The target is a bacterial PIN domain nuclease, a member of a family whose enzymes typically cleave RNA. Its sequence is: MPYLFDTDTYIFLSAGNKSIKQKIDEVGDSQISLSSITVAELYFGIFQSKKVQENLKAIQKNIEKLEIFNFNKHTAKIFGRLKAHLKQKGAPIADMDLAIAAIAIHHDCILITHNTKHFEAIPELLVEDWYR

The site is largely helical and combines hydrophobic side chains with acidic and basic ones. A 66-residue minibinder meets it through an N-terminal loop and its first and third helices, starting from this sequence: NKYDDLMQPTSEDQERMMEVIRRIRDARQNGDDYRDLLAELRRLLENGPLSPLLRFLGRRVIARAQ

Here is the predicted structure of the unmutated complex.
Amino acid sequence: MPYLFDTDTYIFLSAGNKSIKQKIDEVGDSQISLSSITVAELYFGIFQSKKVQENLKAIQKNIEKLEIFNFNKHTAKIFGRLKAHLKQKGAPIADMDLAIAAIAIHHDCILITHNTKHFEAIPELLVEDWYR
Amino acid sequence: NKYDDLMQPTSEDQERMMEVIRRIRDARQNGDDYRDLLAELRRLLENGPLSPLLRFLGRRVIARAQ
Repeated sequence: MPYLFDTDTYIFLSAGNKSIKQKIDEVGDSQISLSSITVAELYFGIFQSKKVQENLKAIQKNIEKLEIFNFNKHTAKIFGRLKAHLKQKGAPIADMDLAIAAIAIHHDCILITHNTKHFEAIPELLVEDWYR
Repeated sequence: NKYDDLMQPTSEDQERMMEVIRRIRDARQNGDDYRDLLAELRRLLENGPLSPLLRFLGRRVIARAQ
């Protein structure tokens, strides 16, 4: 079963979280992808840092070797459907989080997040929490 | 594996910050008070060398709590 990291899970891993690293070793790194939404958020974080050029070089090197799932016309349709559904239920979530969820659904991935309750209103979405 | 190289050695400040962020999220999900945890997160952001991405995440947690 393939896995998709949310942005926070990637950041915890990059900062040295051992629990996430152990899970990667158990399931195999070929099973894990990021979304282009997470990549955008990481770049936003880097462009706000003090040593932008140094940090850009590091993040670009890391991103180059990872599998990235893009937001595209297929995930856009899922996003629109989910957003309309959540609005009807009075349970909106941030657009960036919803876009990541749409990508996970499109690729039949389990979304890895510490914000599991945040996504519980999306019944199609499988979630796990590797931060423990 | 291909994720090994991105993982930086952790520090006491980074470990503590990750733990504080985790506890804030748990408290938010449970409807518990996390004002003291936010104060600690602000102190960690002021006081130690943190990776740039962890610093970004900490600031985002504070912003979303308001």

All structures and binding effects described here are computational predictions rather than experimental measurements.

The variant with leucine in place of Asp5, arginine in place of Gln8, glutamate in place of Pro52 and lysine in place of Phe56 is predicted to lose much affinity. It cannot be placed reliably on the target. Plausibly, it misses Asp5's salt bridge to target Lys65 and tolerates charge poorly where Pro52 and Phe56 covered target Ile46 and Phe44.

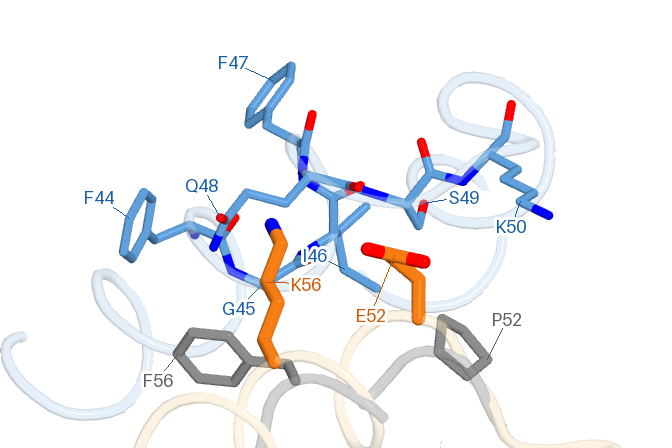
Lys56 and Glu52 overlaid on the earlier pose near target Phe44 and Ile46, with old side chains gray, new ones orange and target residues blue. Only one of the repeated predictions is pictured each time, with dashes for its possible hydrogen bonds; only those that persist from model to model count as bonds in the text.

With leucine in place of Gln8 and Arg60, histidine in place of Ile21 and phenylalanine in place of Leu54, the predicted effect on binding is strongly negative. Again no dependable pose emerges. Leucine cannot reproduce Arg60's salt bridges to target Asp8 and Glu41, and histidine is a more polar partner for target Phe12.

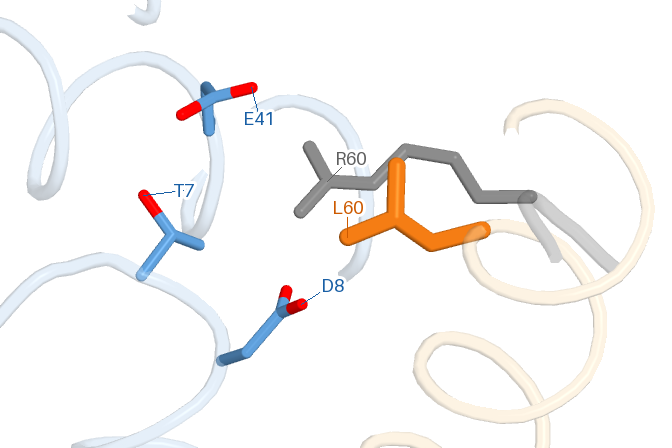
Leucine in place of Arg60, overlaid on the earlier pose near target Asp8 and Glu41.

Introducing histidine in place of Asp26 and Arg60, with leucine in place of Pro52, greatly decreases predicted affinity. Neither histidine keeps a stable contact, so the hydrogen bond to target His114 and the salt bridges to target Asp8 and Glu41 disappear. Leu52 exchanges target Ile46 for Ser49.

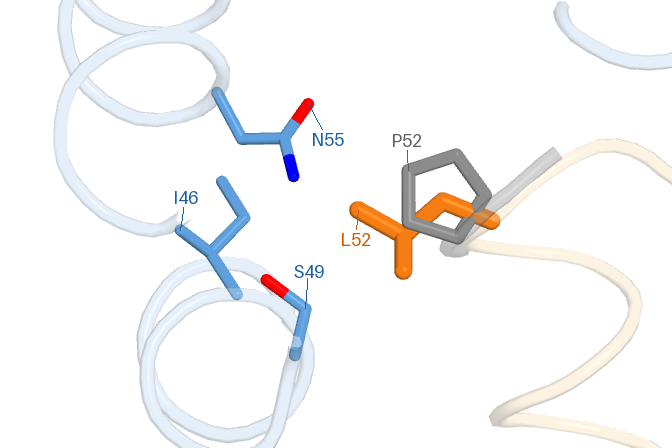
Leucine in place of Pro52, with target Ile46, Ser49 and Asn55.

Arginine in place of Met7, leucine in place of Gln8 and tyrosine in place of Asp26 are together predicted to be detrimental. Arg7 brings a positive charge beside target Lys21, a likely repulsion, and Tyr26 gives up the bond to target His114. Leu8 preserves the main-chain hydrogen bond to target Ser14.

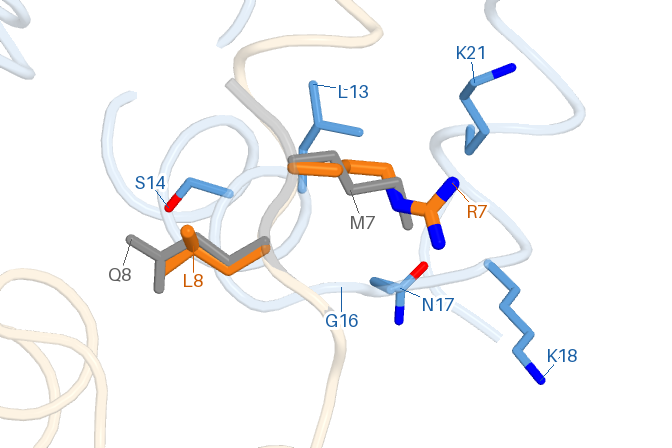
Arg7 and Leu8 as substituted, with target Leu13, Ser14 and Lys21.

The design with lysine in place of Glu19 and Arg22, phenylalanine in place of Leu53 and leucine in place of Phe56 loses predicted affinity. Phe53 additionally reaches target Tyr10 and Ile59, but the smaller Leu56 lets go of target Ile11, and Lys22 leaves target His114. These losses may outweigh the added packing.

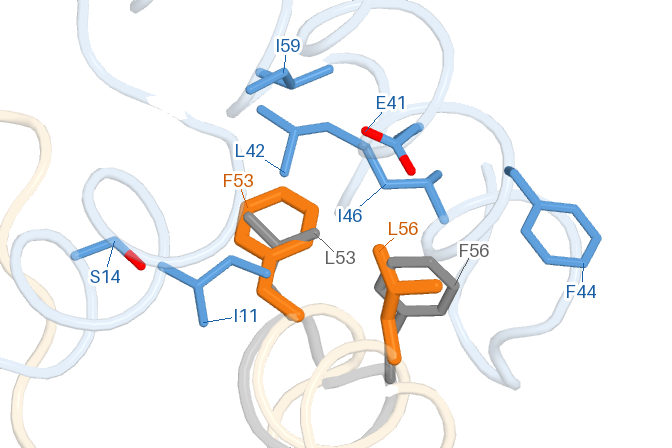
Phe53 and Leu56 as substituted, with target Ile11, Phe44 and Ile59.

The modelled effect of glutamine in place of Leu6 and Met18, with histidine in place of Leu54, is strongly negative. The pose becomes uncertain. All three substitutions put polar groups where hydrophobic ones lay, against target Leu13, Phe12 and Ala15 respectively, and burying such groups is probably costly.

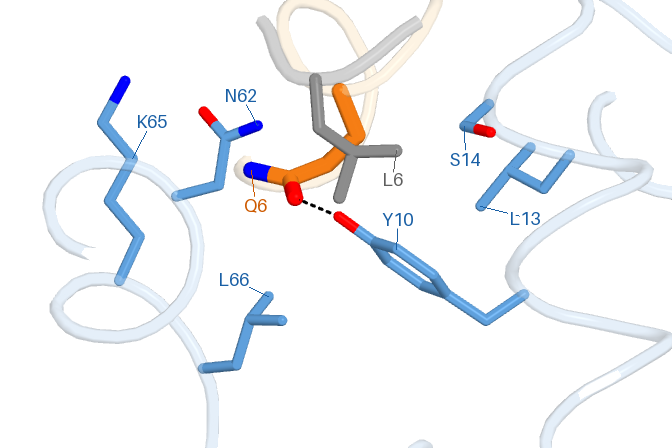
Glutamine in place of Leu6, with target Tyr10, Leu13 and Asn62.

Introducing phenylalanine in place of Tyr3, alanine in place of Leu6, threonine in place of Gln8 and glutamine in place of Arg25 increases predicted affinity. Phe3 loses a hydrogen bond to the backbone of target Ile32 but gains packing against target Phe5 and Tyr10, while Ala6 retains only target Asn62. Thr8 adds a hydrogen bond to the backbone of target Ser14, and Gln25 holds target Asp8 by a hydrogen bond instead of a salt bridge. The credit cannot be divided, and all four substitutions enter the working design.

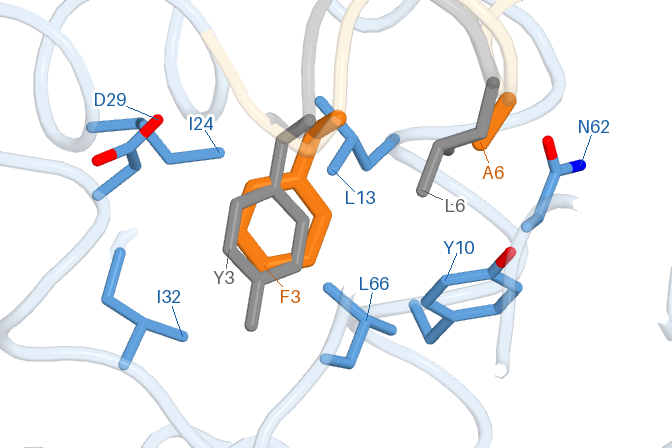
Phe3 and Ala6 as substituted, with target Tyr10, Leu13, Ile32 and Asn62.

Valine in place of Arg22, tested alone, is predicted to be beneficial. It keeps the packing against target His114 and Tyr131 and adds target Phe12, while binder Glu19 forms a salt bridge with target Arg132. A compact hydrophobic side chain appears to suit this aromatic patch better than a long charged one. Val22 is carried forward.

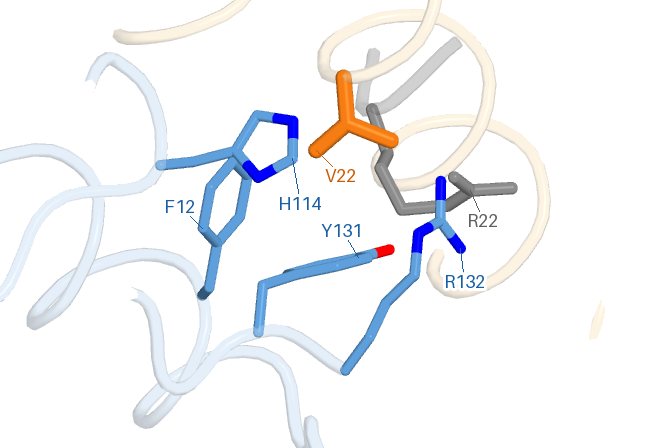
Valine in place of Arg22, with target Phe12, His114 and Tyr131.

The variant with leucine in place of Thr8, valine in place of Met18 and methionine in place of Leu53 is expected to lose affinity. Leu8 lacks the hydroxyl that bonded to target Ser14, the shorter Val18 no longer reaches target Ala15 or Asn17, and Met53 trades target Ile46 for Tyr10.

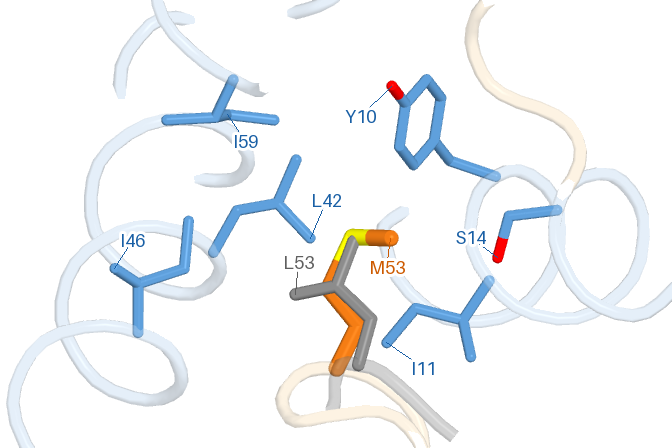
Methionine in place of Leu53, with target Tyr10, Leu42 and Ile46.

For leucine in place of Phe3, glutamine in place of Leu54 and isoleucine in place of Leu57, the computed effect is strongly negative. Leu3 falls short of target Phe5, Tyr10 and Asp29, and Gln54 loses target Ile11. Ile57 keeps the same partners, so the thinner packing at the other two positions is the likelier cause.

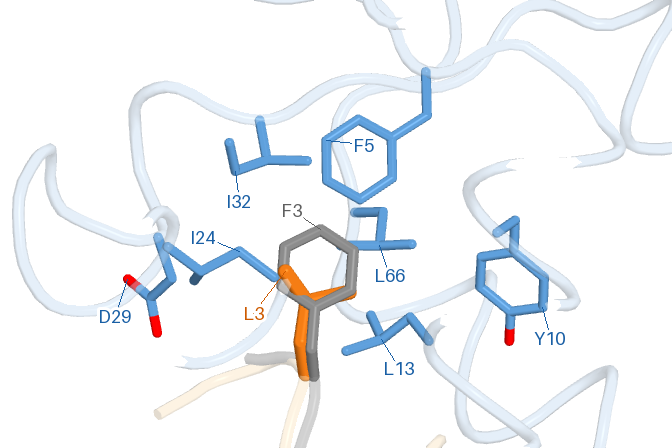
Leucine in place of Phe3, with target Phe5, Tyr10 and Leu13.

Introducing arginine in place of Lys2, tyrosine in place of Phe3, glutamate in place of Asp26 and serine in place of Phe56 sharply decreases predicted affinity. The binder shifts, Arg2 and Tyr3 disengage, and Ser56 only grazes target Phe44. Glu26 pairs with target Arg132 instead of His114. Tyr3 was well seated in the starting design, so it is unlikely to explain the shift alone.

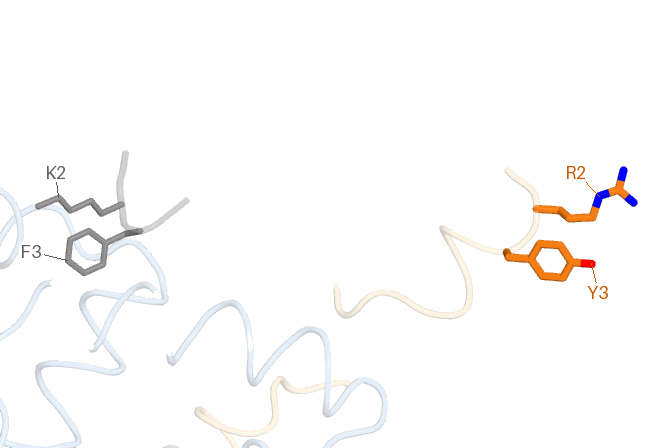
Tyr3 and Arg2 as substituted, with the old binder overlaid on the new pose and no target residue near enough to draw.

Alanine in place of Met17 is predicted to be inconsequential. Neither side chain makes lasting contact with the target, which probably explains the tolerance. The working design keeps methionine.

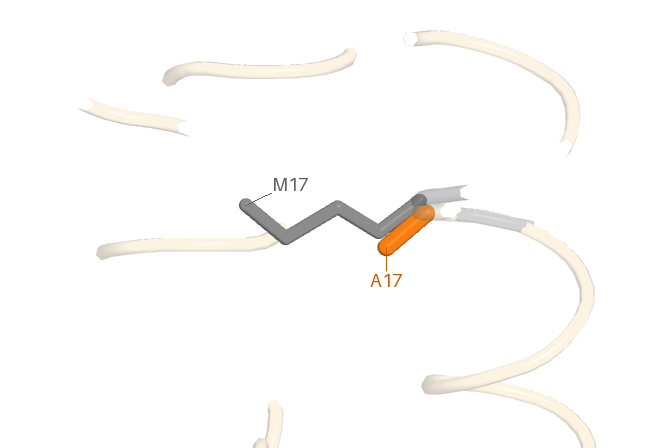
Alanine in place of Met17, with no target residue near enough to draw.

The design with serine in place of Thr10 and methionine in place of Gln29 and Leu57 roughly keeps its predicted affinity. Ser10 bonds to the backbone of target Gly16 instead of Ala15. Met29 loses a hydrogen bond to target Lys117 but still packs against it, and Met57 meets the same partners as leucine. None is retained.

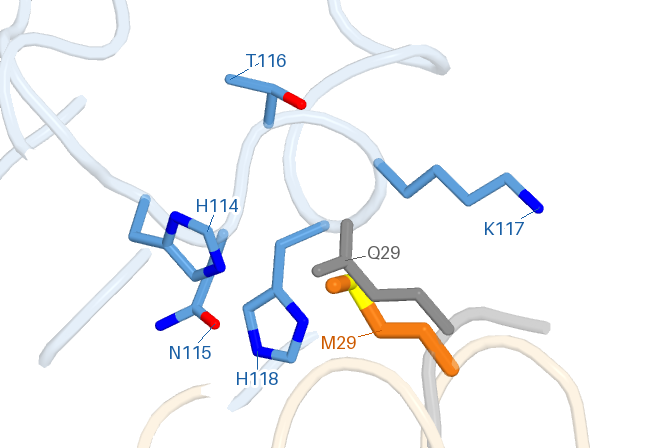
Methionine in place of Gln29, with target Asn115 and Lys117.

The predicted effect of isoleucine in place of Met7, leucine in place of Thr10 and phenylalanine in place of Gln29 is positive. Ile7 stays against target Leu13 and Lys21. Leu10 and Phe29 give up hydrogen bonds to the target backbone but remain on target Gly16 and Lys117. The contacts do not explain the gain, although greater hydrophobic burial may contribute. All three join the working design.

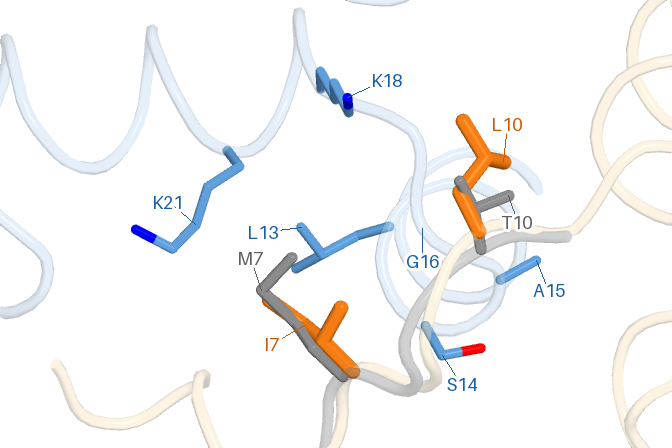
Ile7 and Leu10 as substituted, with target Leu13, Gly16 and Lys21.

Introducing arginine in place of Gln25, leucine in place of Arg28 and glutamine in place of Phe29 decreases predicted affinity. This happens even though Arg25 restores the salt bridge to target Asp8. Gln29 still rests on target Lys117, and position 28 stays out of contact, so the interface offers no clear reason.

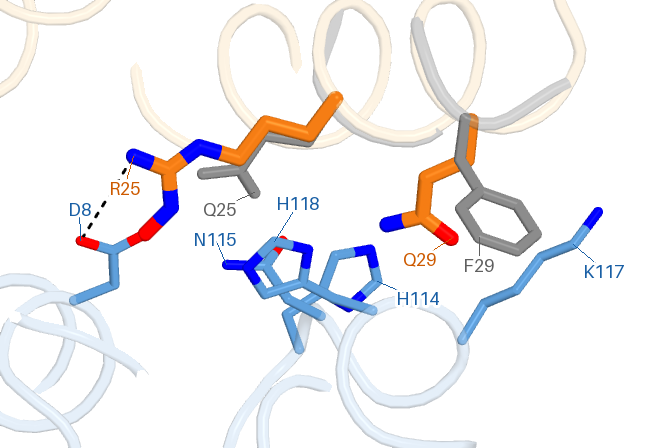
Arg25 and Gln29 as substituted, with target Asp8 and Lys117.

Asparagine in place of Asp4, glycine in place of Ala6, arginine in place of Met18 and isoleucine in place of Phe29 are together predicted to be highly detrimental. Asn4 forfeits the salt bridge to target Lys21, and Gly6 leaves target Asn62. Arg18 exchanges packing against target Phe12 and Tyr131 for hydrogen bonds to the target backbone, while Ile29 stays on target Lys117. The loop seems to loosen, as binder Phe3 also slips from target Phe5 and Tyr10.

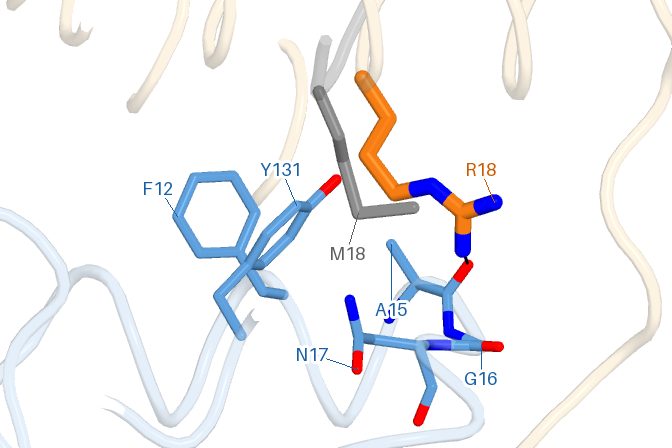
Arginine in place of Met18, with target Phe12, Ala15 and Gly16.

The variant with only methionine in place of Phe3 loses predicted affinity. Met3 keeps target Leu13, Ile24, Ile32 and Leu66 but, like leucine, misses target Phe5 and Tyr10. This suggests that a broad ring fills the pocket better than an aliphatic chain.

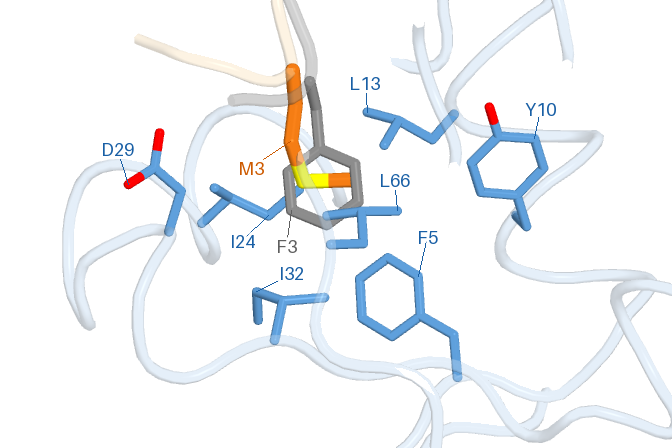
Methionine in place of Phe3, with target Phe5, Tyr10 and Ile32.

With tyrosine in place of Lys2 and Phe3 and isoleucine in place of Met18, the modelled effect is strongly negative. Tyr2 takes over part of the pocket, at target Leu13 and Ile24, while Tyr3 moves toward target Lys21, so the loop appears out of register. Ile18 retains only target Phe12.

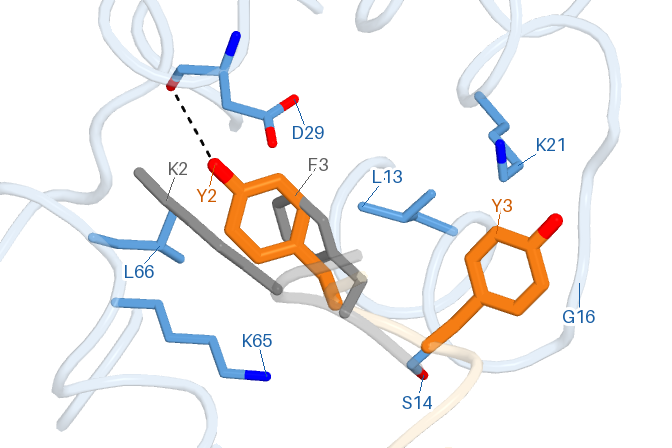
Tyr2 and Tyr3 as substituted, near target Leu13, Lys21 and Asp29, with the old binder overlaid on the new pose.

The best design overall is therefore the working design, carrying Phe3, Ala6, Ile7, Thr8, Leu10, Val22, Gln25 and Phe29. Its interface is modelled with confidence, and it is predicted to bind far better than the starting design. Its sequence is: NKFDDAITPLSEDQERMMEVIVRIQDARFNGDDYRDLLAELRRLLENGPLSPLLRFLGRRVIARAQ

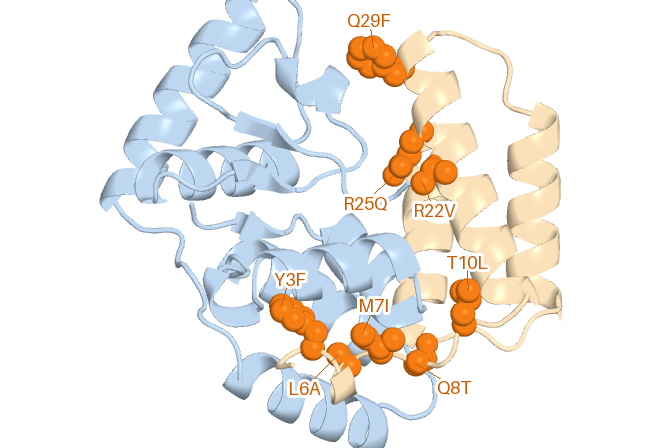
The final complex, with the target pale blue, the binder pale orange and side chains that differ from the start as orange spheres.

The predictions favor a binder that covers this target's hydrophobic patches closely. Single substitutions support phenylalanine at position 3, in the pocket around target Phe5, Tyr10 and Leu13, and valine at position 22, against target Phe12, His114 and Tyr131. Grouped substitutions suggest, less firmly, methionine at 18, hydrophobic residues at 7, 10 and 29, and retention of Pro52, Leu53, Leu54 and Phe56 over the surface around target Ile11, Phe44 and Ile46.

Among polar residues, they favor Asp4 and Asp5 opposite target Lys21 and Lys65, Thr8 at target Ser14, Gln25 at target Asp8, Asp26 at target His114, and Arg60 at target Asp8 and Glu41. They argue against an aliphatic residue at position 3, a positive charge beside target Lys21, and polar or smaller side chains at positions 18, 54 and 56.